The target was the ribosomal silencing factor RsfS from Eubacterium.

Target sequence: MDLISKIEMISNALEDRKGYDIKKLDVRNVSPMCDAFVIVSGSNKNQLQALCDAVEEVCSDNGIKLKEREGRAESGWILLDYSDIIVHIFSSEMREFYNLDHTWKDASIIA

Starting binder sequence: GEEEVEEEIEEIEEEMEELSEIYKELQEKIKGSDDPKRILLRLLKKQFEDMEIFIEQFFELVEKKESEETLEKIIKALKNTLERIKEFLEKLEQ

Computed backbone of the complex, before any changes:
């Protein structure tokens, strides 16, 4: 499955679970080892876990293997590492504080 | 020219080493149960790895006698990566 198709699949799963402020970053010009970030917000820890579960389910159903998971819904930040794509699931407070959108401002935005 | 770009790579390598020492000191202070800081440590580790790959690419392009314009693109990528490392190290200290 090509990169854009994987990103859209993940984004659609996040939208289905009412994830918001979904940002898709092409990082191929800023990282030689990773191709994209998908960043999303959730309203509470139960929704953060549901977003995480939805991404893991759709990726597993399509044969896309999770390399590693870090963080927990209780902390407000979950990282899912699929090698070429990194998914960041945040509470609003943690997203604003860590501000990855700004840190990778030299990356391209995928519509 | 080429000598100016090579001086920039040496300065970048020096700064990367200094930041790597700060990273190692902070890494030893951070508890394994502090999830946001563990994620930051992971992101930082990856950015140091990106630096190493960009540096390898730089010297490969020098051996191929690639244009100064192409070498400057790698230098810009290195400088941007260093800036992200500094921002993350700052957040680790908070």

All structures and changes in binding described here were predicted by computer, not measured in the laboratory.

## Mutant 1: D50K and E87D

The binder carrying D50K and E87D was predicted to underperform the starting design, which remained the template (the best design so far). D50 had hydrogen-bonded to S31 in a target loop. K50 lay against that loop without the bond, whereas D87 preserved the hydrogen bond to target T103. This pointed to position 50, although neither change was tested alone.

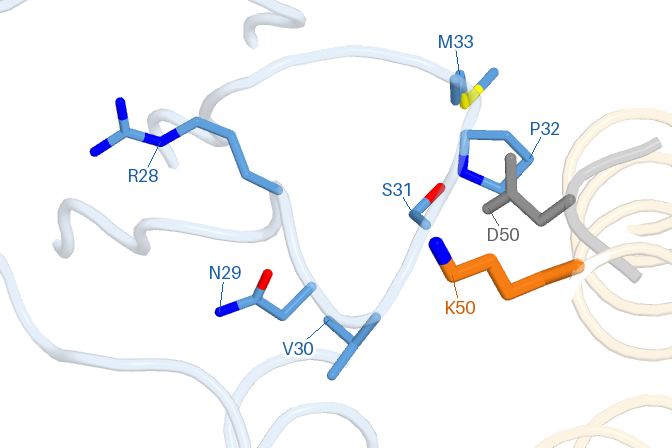
D50K beside target V30, S31, P32 and M33, with the old side chain in gray, the new one in orange and target residues in blue. The close-ups each come from a single predicted structure, whose polar contacts are dashed; only those that persist from model to model count as bonds in the text.

## Mutant 2: P36R and L40Y

Adding P36R and L40Y was expected to weaken binding. Both larger side chains in helix 2 kept their target partners, including Y98, and R36 also reached W77. However, binder R42 and F88 lost packing contacts, suggesting that the extra bulk disturbed the fit.

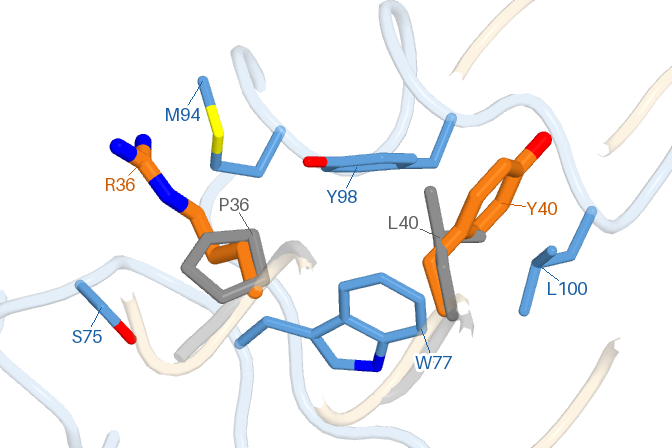
P36R and L40Y near target S75, W77, M94 and Y98.

## Mutant 3: R38A and L40E

In silico, R38A with L40E looked like a downgrade. A38 gave up the salt bridge to target E70. E40 hydrogen-bonded to target Y98 but no longer packed against W77 as leucine had. Either the lost ion pair or a charge on this aromatic surface could have been responsible.

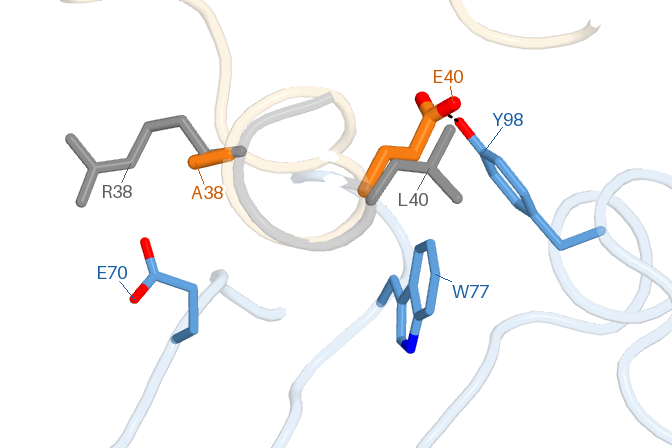
R38A and L40E near target E70, W77 and Y98.

## Mutant 4: K64A

When introduced into the binder, K64A had no appreciable effect on predicted binding and was not retained. Neither lysine nor alanine at this helix 2 position made lasting contact with the target.

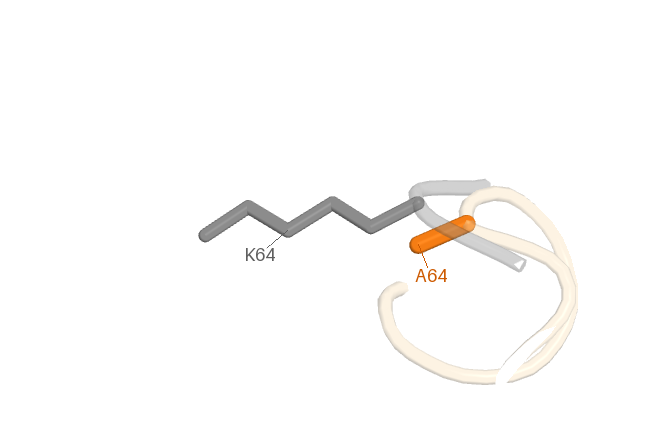
K64A, with no target residue close enough to be drawn.

## Mutant 5: I39M

I39M likely made a poorer binder than the template. In helix 2, I39 had rested on target E70, W77 and L79, and methionine extended this to G71 and I78. The contacts therefore did not explain the decline, though a flexible side chain can cost more to hold in place.

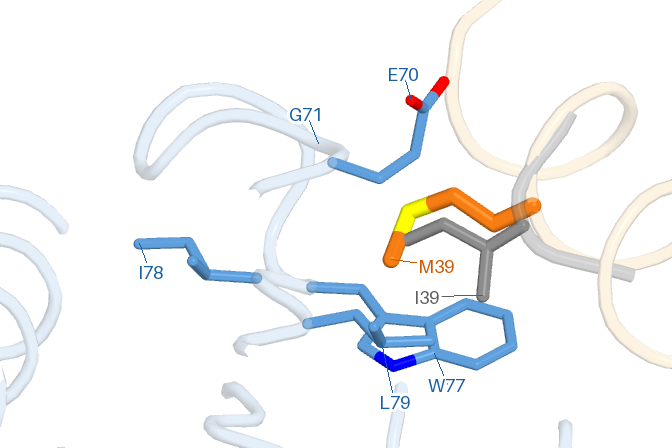
I39M against target E70, G71, W77, I78 and L79.

## Mutant 6: I39G

The binder carrying I39G was predicted to bind less well than the template. Glycine scarcely reached target E70, W77 and L79, and binder D35 ceded its salt bridge with target R72 to D34. As both a longer and a smaller residue had fared worse, the site appeared to suit the shape of isoleucine.

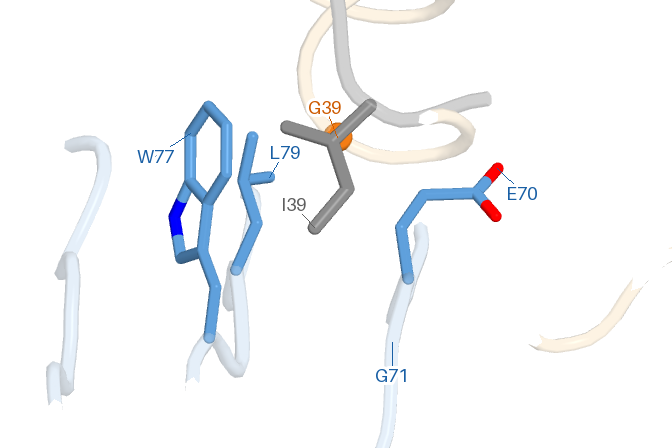
I39G near target E70, W77 and L79.

## Mutant 7: L40I and K91F

Adding L40I and K91F was expected to make no real difference, and the template was kept. I40 covered target W77 and Y98 as leucine had. In helix 3, F91 still packed on target F97 and Y98 but lacked lysine's hydrogen bond to the F97 backbone. Gains and losses may have cancelled.

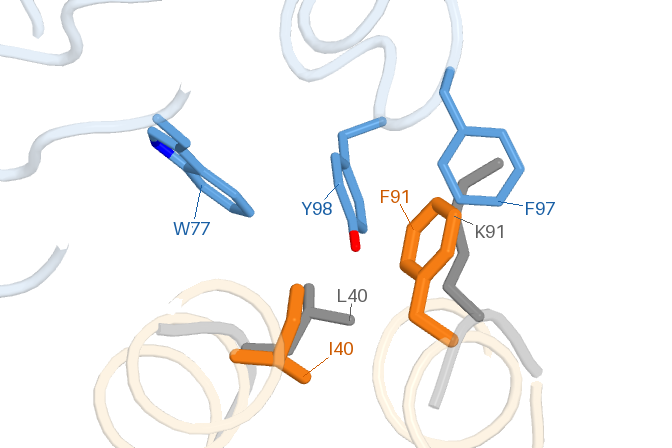
L40I and K91F beside target W77, F97 and Y98.

## Mutant 8: R42Y

Assessed computationally, R42Y looked like an upgrade, and this mutant became the template. In helix 2, R42 had packed on target E68 and L79, forming a salt bridge with E68. Tyrosine gave up that bridge but also covered E70 and D81 and hydrogen-bonded to D81. A broad ring with a polar tip probably suited these strands, where leucine sits among acidic residues. Binder K46 also gained contact with target I86.

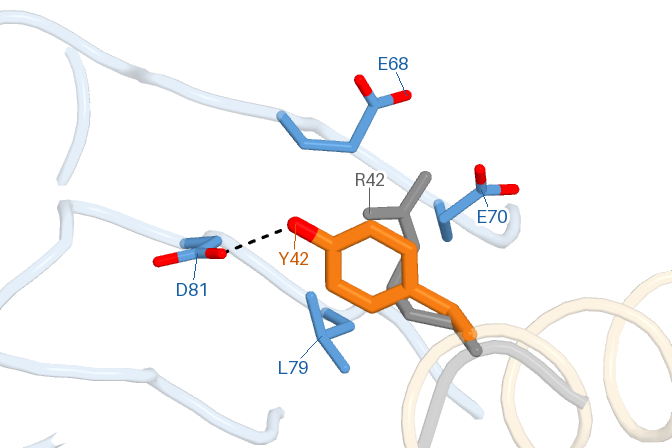
R42Y against target E68, E70, L79 and D81.

## Mutant 9: F48M and R84M

When introduced together, F48M and R84M impaired predicted binding. Position 48 had no stable target contact with either residue. In helix 3, M84 still packed on target T103 and W104, but arginine's salt bridge to D106 disappeared, as did the bond from binder N80 to D106. These polar losses were a plausible cause, though F48M could have acted through the binder's fold.

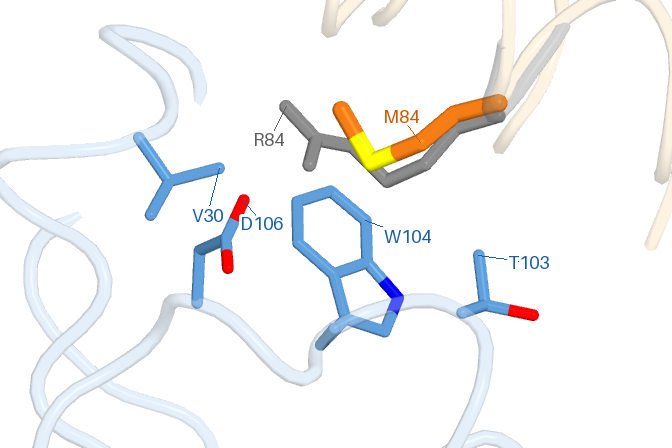
R84M near target V30, T103, W104 and D106.

## Mutant 10: I53A

I53A likely left the binder on par with the template and was not adopted. I53, in helix 2, had packed on target P32 and M33, whereas alanine only grazed P32. That packing apparently contributed little.

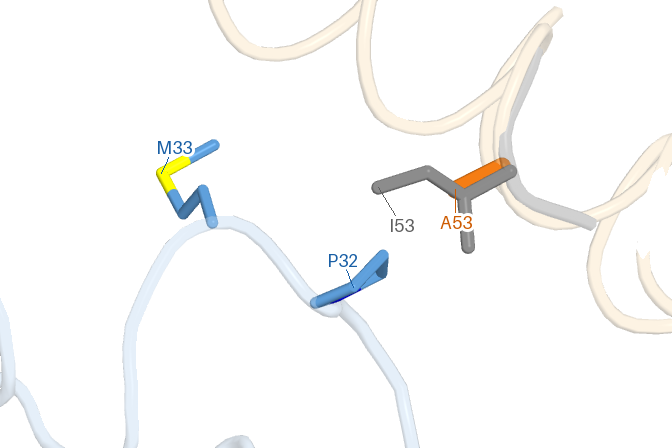
I53A beside target P32 and M33.

## Mutant 11: F88Q and K91Y

The binder carrying F88Q and K91Y was predicted to outperform the template, and replaced it. In the template, K91 had touched only target Y98, while Y91 packed on both F97 and Y98 and hydrogen-bonded to the F97 backbone. Q88 kept phenylalanine's contact with target T103 but not with L100 or W104, and binder R84 lost its salt bridge to D106. Tyrosine's combination of ring and hydrogen bond offered a reasonable explanation, but the changes were not separated.

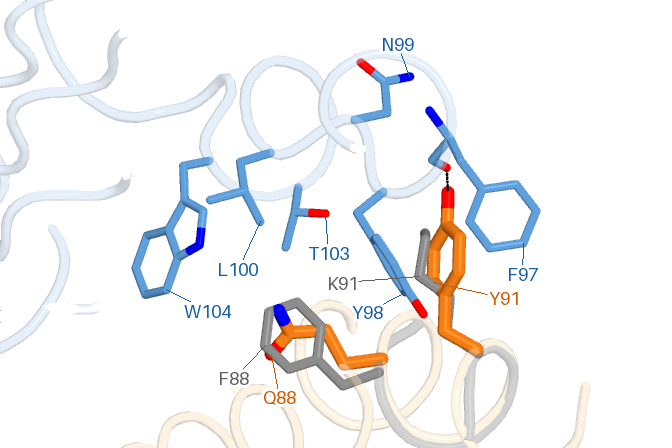
F88Q and K91Y near target F97, Y98, L100, T103 and W104.

## Mutant 12: D50E and E87K

Adding D50E and E87K was expected to make binding much weaker. E50 kept the hydrogen bond to target S31 but lost the one that D50 made in this template to the M33 backbone. K87 lost glutamate's hydrogen bond and packing with target T103, and only brushed H102. Either the longer acid or the charge reversal, or both, could have caused the large drop.

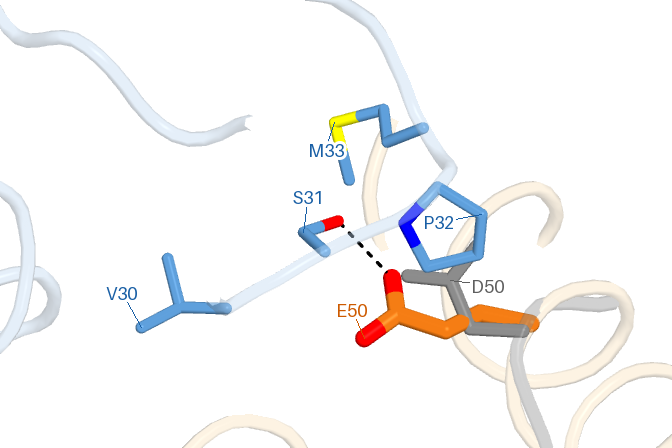
D50E beside target V30, S31, P32 and M33.

## Mutant 13: L40A

In silico, L40A looked like a step down. Alanine hardly reached target W77 and Y98, which leucine had covered, and binder Y91 lost its hold on target F97. Together with the earlier mutants, this suggested that position 40 needed a medium-sized hydrophobic side chain.

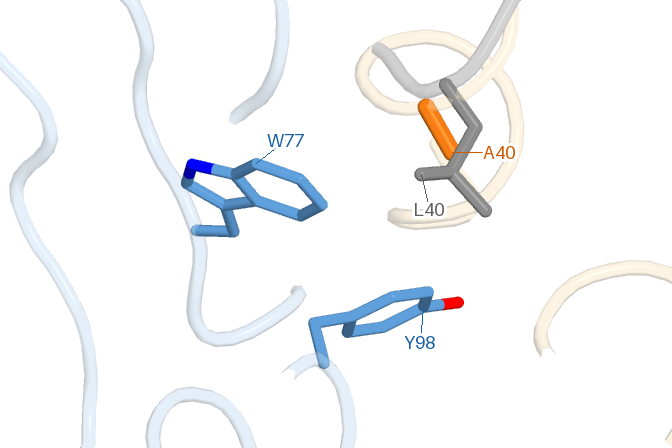
L40A near target W77 and Y98.

## Mutant 14: R84S

When introduced into the binder, R84S reduced predicted binding. Here R84 had packed on target T103 and W104 and hydrogen-bonded to the V30 backbone. Serine was too short to do either, and binder E87 also lost its grip on T103. Arginine thus seemed to supply both reach and a polar tip, the latter of which methionine had lacked.

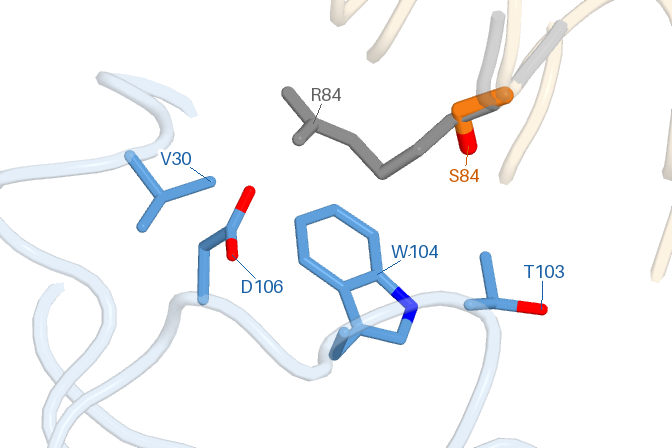
R84S near target V30, T103, W104 and D106.

## Mutant 15: K65G and E87D

K65G with E87D likely gave a binder on par with the template, which was kept. Position 65, in a binder loop, made no persistent target contact before or after. D87 lost packing against target T103 but kept the hydrogen bond. This tolerance suggested, though in a different template, that D50K had been the costlier change in mutant 1.

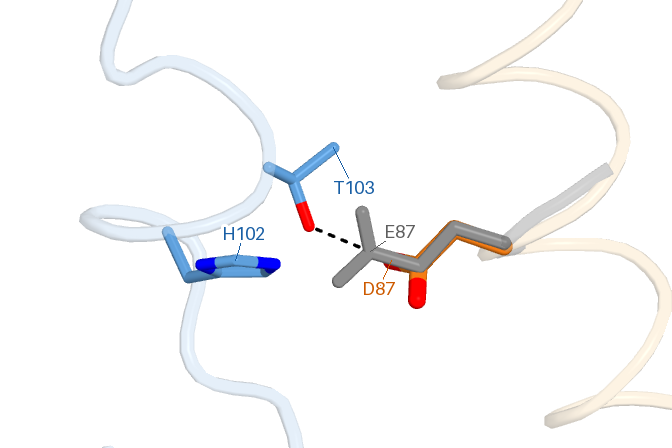
E87D beside target H102 and T103.

## Mutant 16: D50F

The binder carrying D50F was predicted to fall far below the template. Phenylalanine packed on target P32 and M33 but could not replace aspartate's hydrogen bonds to S31 and the M33 backbone. This single change indicated that the loop favored a short hydrogen-bond acceptor over a hydrophobic ring, consistent with the lysine and glutamate mutants.

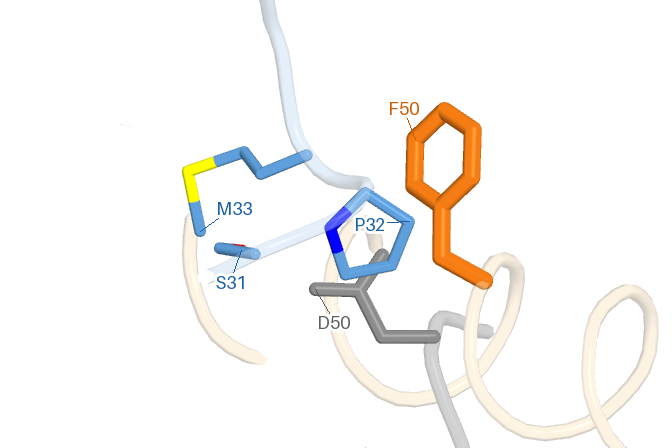
D50F against target S31, P32 and M33.

## Mutant 17: L43F

Adding L43F was expected to loosen binding. In helix 2, L43 had packed on target W77, L79 and H88. Phenylalanine left W77 and reached M33, F37 and I86, while binder R84 lost its bond to the target V30 backbone. The ring may have been too bulky to seat without shifting its neighbors.

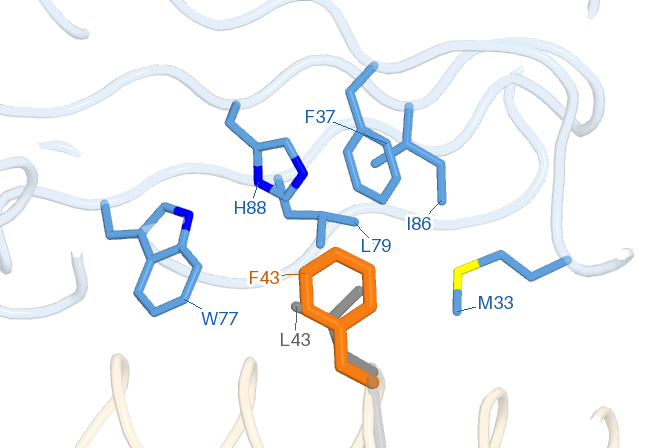
L43F among target M33, F37, W77, L79, I86 and H88.

## Mutant 18: E87D and Q88L

Assessed computationally, E87D with Q88L looked neutral and was not retained. L88 added target W104 to glutamine's contact with T103, and binder R84 regained its salt bridge to D106. However, D87 no longer hydrogen-bonded to T103, and binder Q47 lost contact with target M33 and W104. These effects may have offset one another.

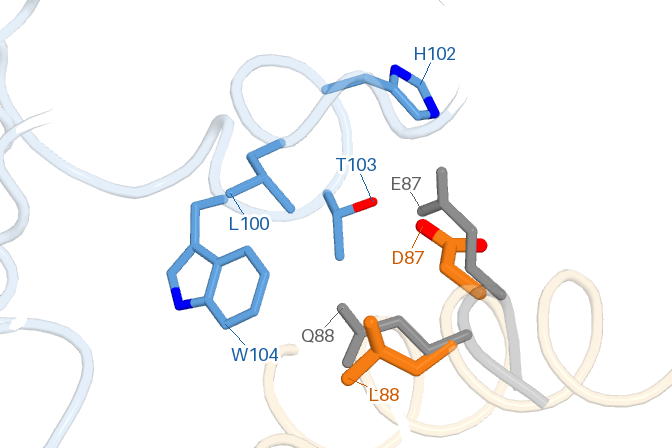
E87D and Q88L near target L100, H102, T103 and W104.

## What the target favored

The best design was mutant 11, which carried R42Y, F88Q and K91Y and was predicted to bind better than the starting design.

Final binder sequence: GEEEVEEEIEEIEEEMEELSEIYKELQEKIKGSDDPKRILLYLLKKQFEDMEIFIEQFFELVEKKESEETLEKIIKALKNTLERIKEQLEYLEQ

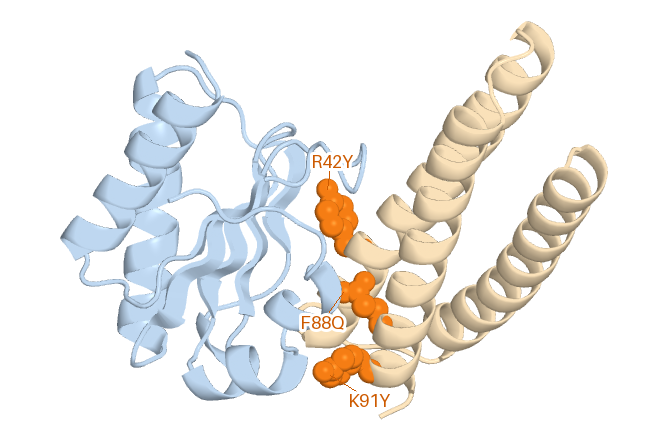
The final complex, with the target in pale blue, the binder in pale orange and side chains differing from the start as orange spheres.

On binder helix 2, the predictions favored medium-sized aliphatic residues against the target surface formed by W77, L79 and Y98: isoleucine at 39, leucine (or possibly isoleucine) at 40 and leucine at 43. They also favored tyrosine at 42, hydrogen-bonding to target D81, and especially aspartate at 50, bonding to target S31 and the M33 backbone.

On helix 3, they favored arginine at 84, lying along target T103 and W104, and an acidic residue at 87 near T103. Tyrosine at 91, against target F97 and Y98, was favored in combination with glutamine at 88. Positions 53, 64 and 65 appeared tolerant of smaller residues.

The predictions argued against replacing D50, shortening R84, shrinking positions 39 or 40, and placing methionine at 39 or phenylalanine at 43. Charge at 40 and lysine at 87 were also suspect, though seen only alongside other changes. Touching more of the target did not by itself improve predicted binding; matching side-chain size and hydrogen bonding to each site appeared to matter more.